# Side-chain edits in a minibinder against a putative arsenate reductase

The target is a putative arsenate reductase from Pseudomonadota.

Target sequence: MRNVLFLCTHNSARSVLAEAVMNAECEDRFDAFSAGSSPSGAVHPLALETLREAGYSTTGLQPKSWVTFAERDAPDMHFVITVCDNAAGESCPVWPGTPARGHWGIADPSRVEGTEEEQRAAFRAALSHIEARILAFRSLPVENMTKSALKHAMETIGTMEGASPIAANPDWD

Starting binder sequence: NEAERMKEEAETTLKGLFKLFVKAVHSYHNYGSKAAKRAEKGLHEALIETLKEIEYYEKLIAQ

Predicted starting complex, target first:
Amino acid sequence: MRNVLFLCTHNSARSVLAEAVMNAECEDRFDAFSAGSSPSGAVHPLALETLREAGYSTTGLQPKSWVTFAERDAPDMHFVITVCDNAAGESCPVWPGTPARGHWGIADPSRVEGTEEEQRAAFRAALSHIEARILAFRSLPVENMTKSALKHAMETIGTMEGASPIAANPDWD
Amino acid sequence: NEAERMKEEAETTLKGLFKLFVKAVHSYHNYGSKAAKRAEKGLHEALIETLKEIEYYEKLIAQ
């Protein structure tokens, strides 16, 4: 089992969607977690609604501080993946396990203004973008890849449809 | 040096294959295209072969 940590500033929408999807779609290969630098008080209600409508478990989803995952007793992370551009720019803790880093930024569905239906559509789009990324990630032979190849692969996944400005323009160093 | 040039070409190929691979995943995920699913399988195999080529050239460069 390999541990994957999804990060976004508030841990209320995008990173929660990613945690739920990966735990459902990659159960035999990956354990997924999510956290934020400034966790909100609750998961966004539309994130929970969208997950349930798509058939994902929402059990145990809650905003969490990323400090928890940097503690000495925290599980080793093999992958740390940011899902918003703000989190990509934040100064993060040193993670146990020296994880491979990736950036899968997508637009914040909770910032969409409009009718209730338009807001729900934004969350369904975010979920779909996350699902596609996780399906691509699941297929990677990560056990046989160098750290450089993993970085390129994860950045390429980040450029998939729905990519944020930072995710769409990776630094291919 | 020849090994460094061939590694660079393989890495360029790998980046192109990743782009095609994610497009096939997207097409299958969003539209259920069986042609996209078959393309995904072929692209996955090409990814693995290209990764092996890069590893081979890295070993040659390290000698």

All structures and binding outcomes here are computed rather than measured.

## F18H

Problem: The starting design, the current lead, has no reliable placement on the target, so the contacts of its helix 1 residue Phe18 are unknown. Suppose someone swaps in histidine. Would that be an upgrade for predicted binding?

Solution: No, a predicted downgrade. The variant cannot be placed reliably either, so no contact explains why the smaller, more polar ring does worse.

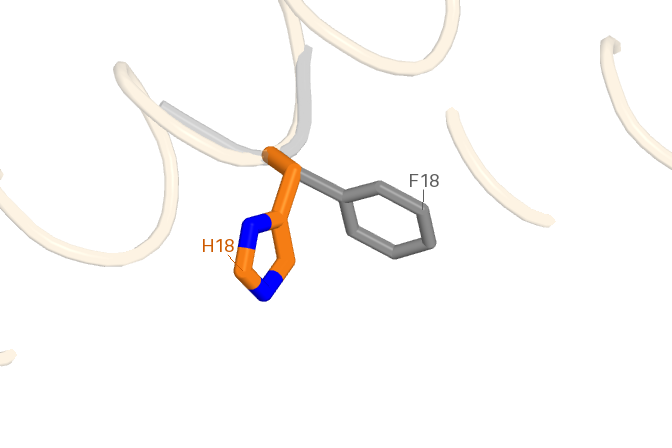
F18H, with the old binder overlaid on the new pose: the old side chain is gray and the new one orange, while target residues, blue in other close-ups, are too distant to appear. These views use one predicted model apiece and draw its polar contacts as dashes; some don't hold up in repeat predictions, and the text doesn't count them.

## V25A

Problem: V25A trims the binder's Val25, in helix 1, whose partners are also uncertain. Should this variant be considered a downgrade from the current lead?

Solution: Yes, a computed downgrade. Placement remains unresolved, so the loss of nonpolar surface is only a possible cause.

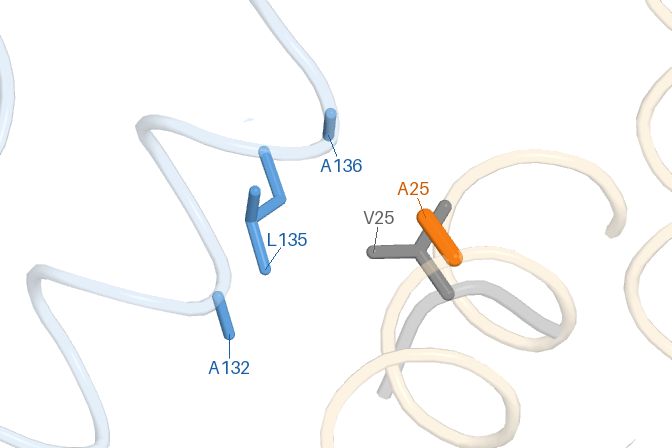
V25A beside target Ala132, Leu135 and Ala136.

## F18D

Problem: F18D replaces the binder's Phe18, still without known contacts, with a short acidic side chain. How does this variant fare against the current lead?

Solution: It is predicted to fare worse, again without a dependable docking position. With both polar replacements losing, position 18 seems to prefer a hydrophobic side chain.

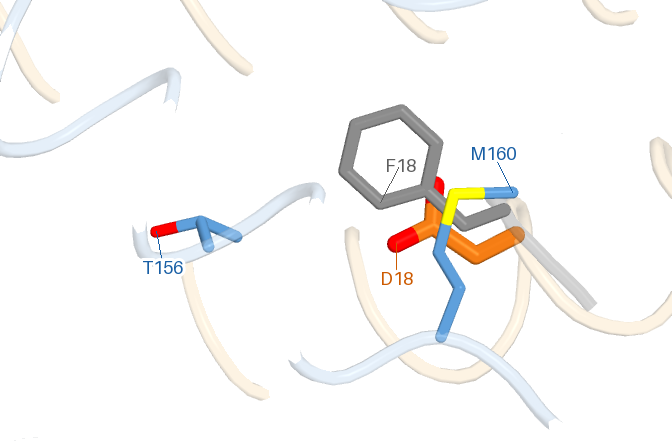
F18D near target Thr156 and Met160, with the old binder overlaid on the new pose.

## F21V

Problem: F21V exchanges the binder's Phe21, another helix 1 ring with uncertain partners, for compact valine. Does it improve complementarity with the target?

Solution: Yes, predicted binding improves greatly, and this variant becomes the current lead. The binder now takes a well-defined position, with its Val21 against target Ala136. A modest nonpolar group probably lets the helices settle together more easily than a bulky ring does.

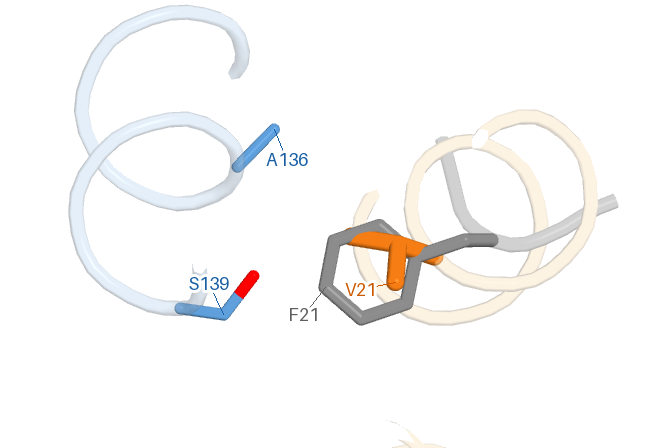
F21V beside target Ala136 and Ser139.

## V21S

Problem: The binder's Val21 rests on target Ala136. Is V21S expected to enhance or reduce affinity?

Solution: It is expected to reduce it sharply, and the binder's placement becomes uncertain. Smallness alone is evidently not enough: polar serine probably cannot replace valine's hydrophobic contact with the alanine methyl group.

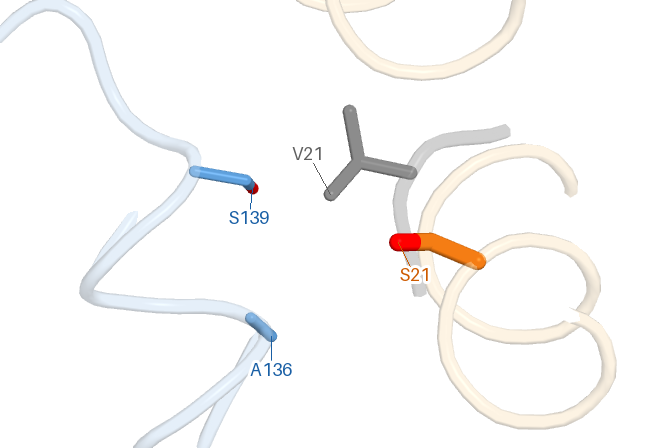
V21S beside target Ala136 and Ser139.

## K15T

Problem: Lys15, in binder helix 1, lies against target His152. Suppose threonine takes its place. Would that be an upgrade?

Solution: No, a large predicted downgrade, leaving no trustworthy model of the complex. Lysine's long, flexible chain may reach the histidine ring where short, branched threonine cannot.

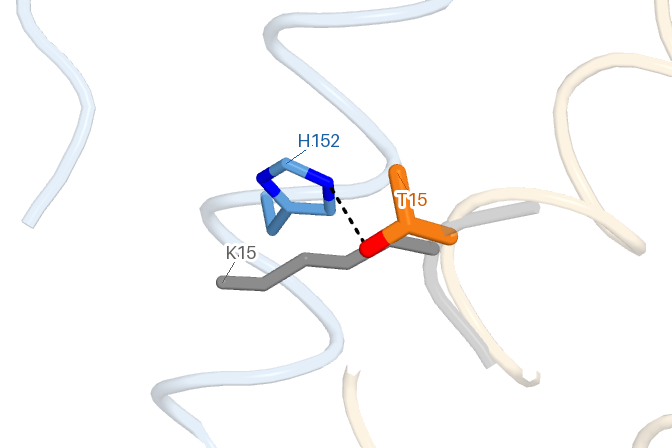
K15T beside target His152.

## Y28V

Problem: Tyr28, in binder helix 1, only grazes target Leu135 and Arg138. Should Y28V count as a downgrade from the current lead?

Solution: Yes, a steep one in the prediction, and the binder no longer docks convincingly. Such light contacts do not explain so large a loss.

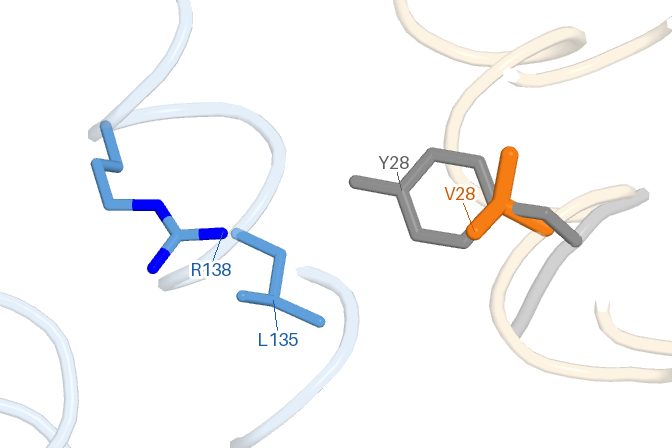
Y28V beside target Leu135 and Arg138.

## K15I

Problem: K15I puts a hydrophobic residue where the binder's Lys15 meets target His152. How does this variant compare with the current lead?

Solution: It is predicted to fare far worse, with no settled placement. Isoleucine and threonine are both uncharged and branch near the backbone, so lysine's reach, charge or greater ease in a helix could each matter.

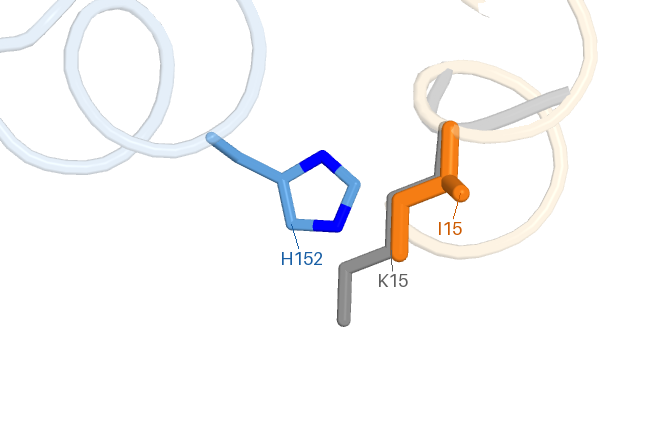
K15I near target His152, with the variant overlaid on the earlier design's pose.

## L51F

Problem: Leu51, in binder helix 2, sits against target Asn144 and Met145. Does L51F improve the fit at the interface?

Solution: No, modelled binding worsens greatly, and the arrangement of the complex becomes doubtful. Both residues are hydrophobic, which suggests that the larger, rigid ring is a poor shape for this spot.

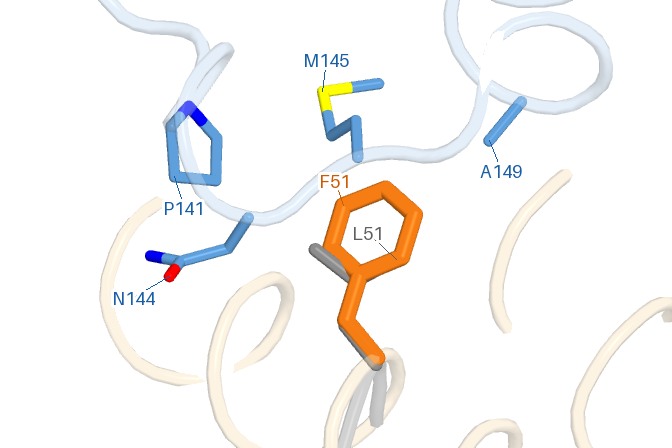
L51F near target Pro141, Asn144, Met145 and Ala149, with the variant overlaid on the earlier design's pose.

## K19E

Problem: Lys19, in binder helix 1, just brushes target Thr156. Is the charge reversal K19E expected to enhance or reduce affinity?

Solution: A large reduction is expected, and no reliable placement remains. The faint original contact does not account for this, though altered electrostatics within the binder or toward the target might.

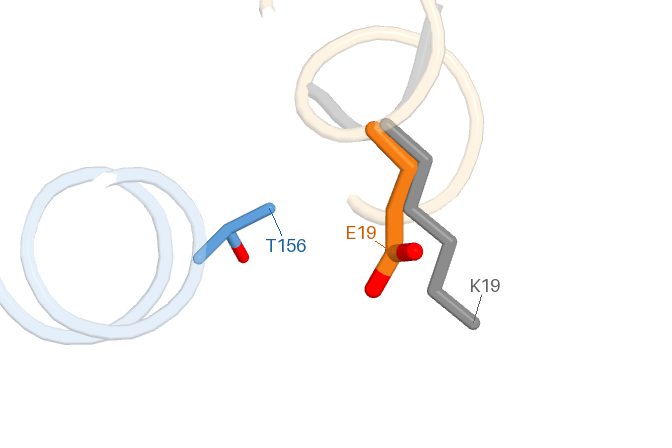
K19E near target Thr156, with the variant overlaid on the earlier design's pose.

## H29R

Problem: His29, in binder helix 1, hydrogen-bonds to the backbone and side chain of target Ser128 and nestles against target Glu131, Ala132 and Leu135. Suppose arginine replaces it. Would that be an upgrade?

Solution: No, a major computed downgrade. The binder shifts, and its Arg29 forms a salt bridge with target Glu25. Binder Leu14 gains target Thr156, binder Lys15 loses target His152, and binder Phe18 trades target Met145 and His152 for Ala136 and Ile157. The new charge pair apparently cannot repay the loss of histidine's hydrogen bonds and close fit.

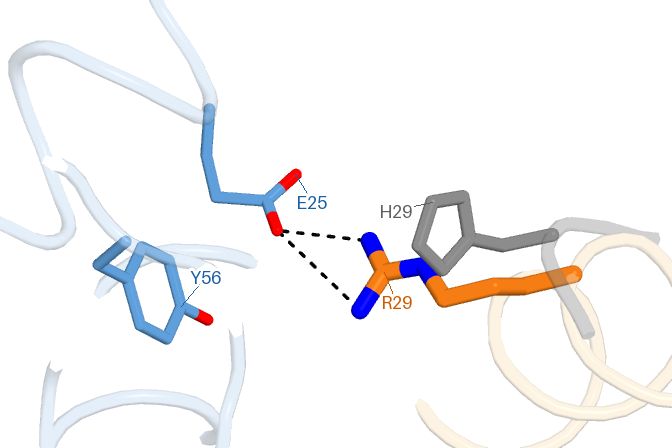
H29R near target Glu25 and Tyr56, with the old binder overlaid on the new pose.

## N30H

Problem: Asn30, in binder helix 1, makes glancing contact with target Ser128 and Glu161. Is N30H a downgrade from the current lead?

Solution: Yes, a large predicted downgrade. The histidine skims the same residues, so the contacts leave this result unexplained.

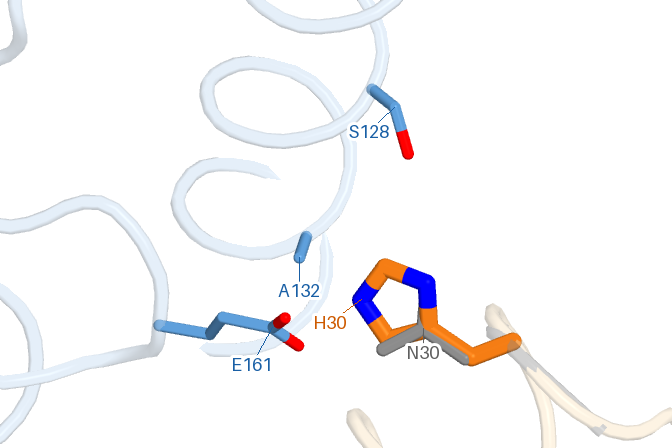
N30H beside target Ser128, Ala132 and Glu161.

## L47I

Problem: Leu47, in binder helix 2, leans on Pro141 in a target loop. How does the L47I variant fare against the current lead?

Solution: It is predicted to fare better and becomes the current lead, carrying both F21V and L47I. Binder Ile47 keeps the proline contact, while binder Phe18 gains one with target Ala149. Moving the branch point without changing size may subtly improve how both helices sit.

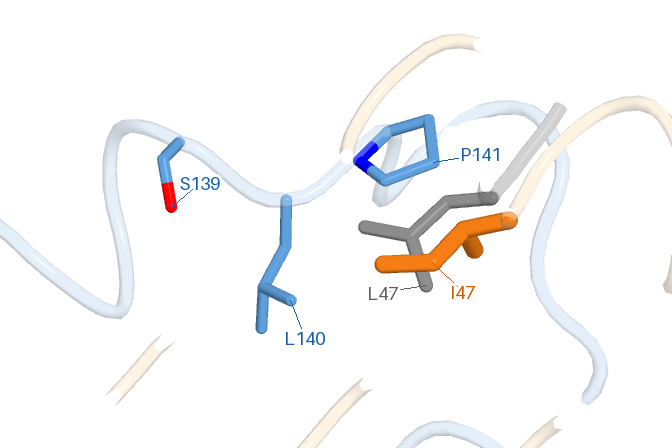
L47I beside target Ser139, Leu140 and Pro141.

## H26S

Problem: His26, in binder helix 1, lightly touches target Met160 and Glu161. Does H26S improve complementarity?

Solution: No, predicted binding worsens. The serine retains only the faint touch on target Met160, and the binder's neighboring Val25 loses its packing against that methionine. This indirect loss may be the main cost.

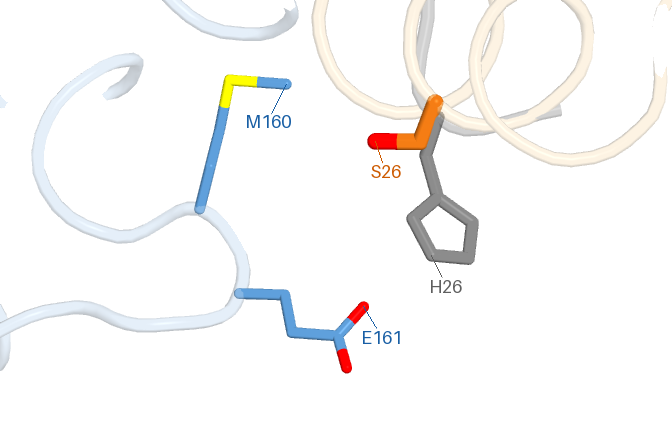
H26S beside target Met160 and Glu161.

## I47W

Problem: The binder's Ile47 contacts target Pro141. Is I47W expected to raise or lower affinity?

Solution: It is expected to lower it greatly, and the binder loses its defined position. Aromatic rings often pair well with proline, but tryptophan is probably too bulky for a space that accepts leucine or isoleucine.

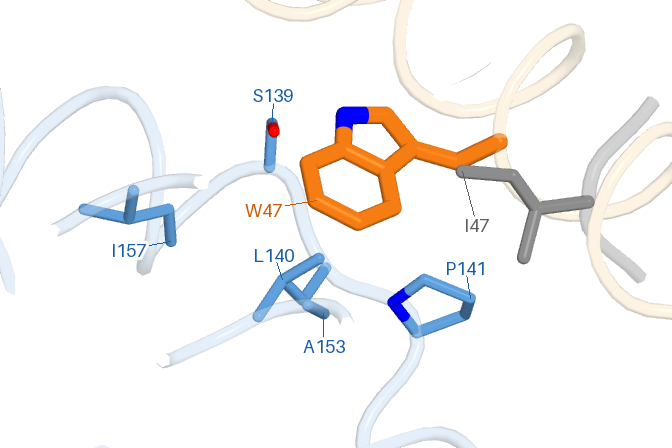
I47W with target Ser139, Leu140, Pro141, Ala153 and Ile157.

## H26T

Problem: Suppose threonine replaces the binder's His26, at the fringe of target Met160 and Glu161. Would that be an upgrade?

Solution: No, the prediction is more of a wash, and the current lead keeps His26. Like serine, threonine only grazes target Met160, but here binder Val25 holds its packing. Threonine's extra methyl group may help preserve the local fit.

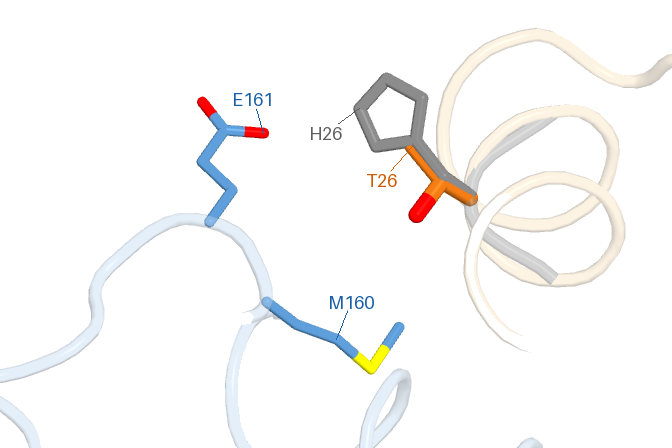
H26T beside target Met160 and Glu161.

## V22A

Problem: Val22, in binder helix 1, tucks against target Thr156, Ile157 and Met160. Should V22A be considered a downgrade?

Solution: Yes, a severe computed downgrade, with no credible docking position. Alanine is probably too small to fill this largely nonpolar patch.

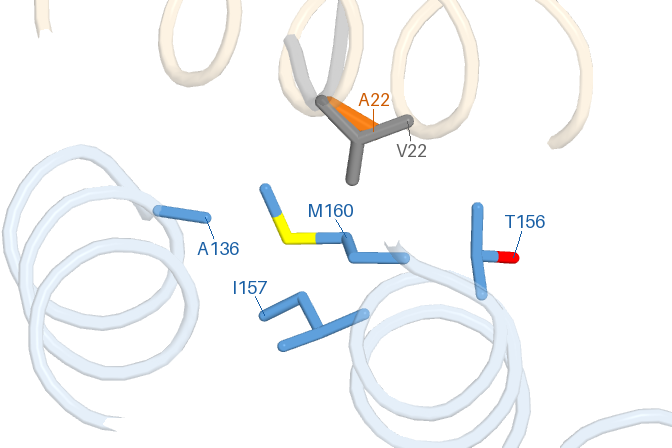
V22A near target Ala136, Thr156, Ile157 and Met160, with the variant overlaid on the earlier design's pose.

## V21F

Problem: V21F restores phenylalanine where the binder's Val21 meets target Ala136, this time with L47I present. How does this variant fare against the current lead?

Solution: It is predicted to fare worse. The ring contacts target Ala136, Ser139 and Leu140. Binder His26 gains packing and a hydrogen bond with target Glu161, and binder Glu40 hydrogen-bonds to target Ser139. However, binder Val25, His29 and Leu51 lose contact with target Ala132, Leu135 and Asn144, respectively. The ring may act as a wedge, adding contacts at the expense of more useful ones.

This variant differs from the start only by L47I, yet has a defined placement, which suggests that Ile47 helps seat the binder in its own right.

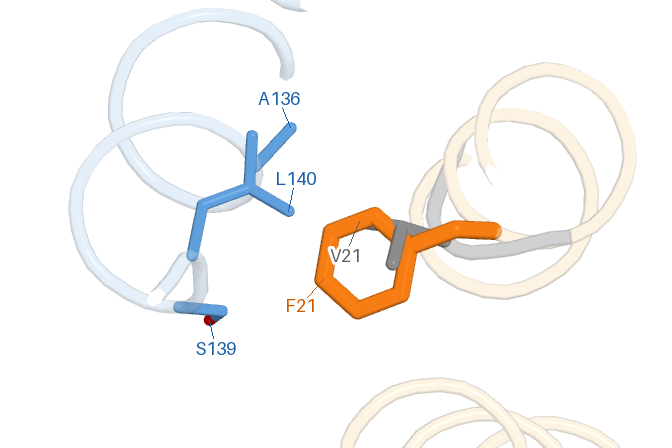
V21F beside target Ala136, Ser139 and Leu140.

## The resulting design

The best design overall carries F21V and L47I. It is predicted to bind far better than the start, with a confidently modelled interface.

Final binder sequence: NEAERMKEEAETTLKGLFKLVVKAVHSYHNYGSKAAKRAEKGLHEAIIETLKEIEYYEKLIAQ

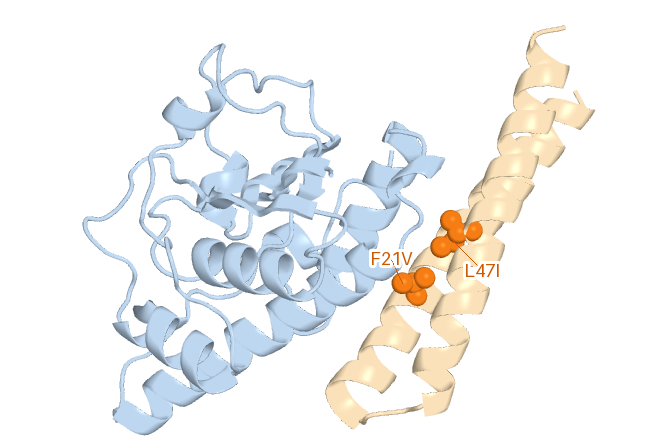
The whole final complex, with the target pale blue, the binder pale orange and the side chains changed by F21V and L47I as orange spheres.

## What this target wants from a binder

The predictions favor a closely fitted hydrophobic face on binder helix 1. Position 18 suits a large nonpolar group, with Phe18 covering target Leu140, Met145, Ala149, His152, Ala153 and Thr156. Position 21 suits a compact one against target Ala136, where valine beats both phenylalanine and serine. Binder Val22 meets target Thr156, Ile157 and Met160, while binder Val25 meets target Ala132, Leu135, Ala136 and Met160. Alanine does worse at both, though the evidence at position 25 comes from the poorly placed starting design.

At the ends of that face, the predictions favor the binder's long Lys15 against target His152 and its hydrogen-bonding His29 at target Ser128.

On helix 2, they favor medium-sized aliphatic side chains: binder Ile47 on target Pro141, and binder Leu51 on target Asn144 and Met145. Binder Glu40, His44 and Ile48 also contact the target around Ser139 and Pro141, but no variant tests them.

The computed results argue against aromatic bulk at binder positions 21, 47 and 51, polar replacements at 18 and 21, branching near the backbone at 15, and arginine at 29. Light contact is no guarantee that a position is free to change: binder position 26 tolerates threonine but suffers with serine, and K19E, Y28V and N30H all carry large predicted costs.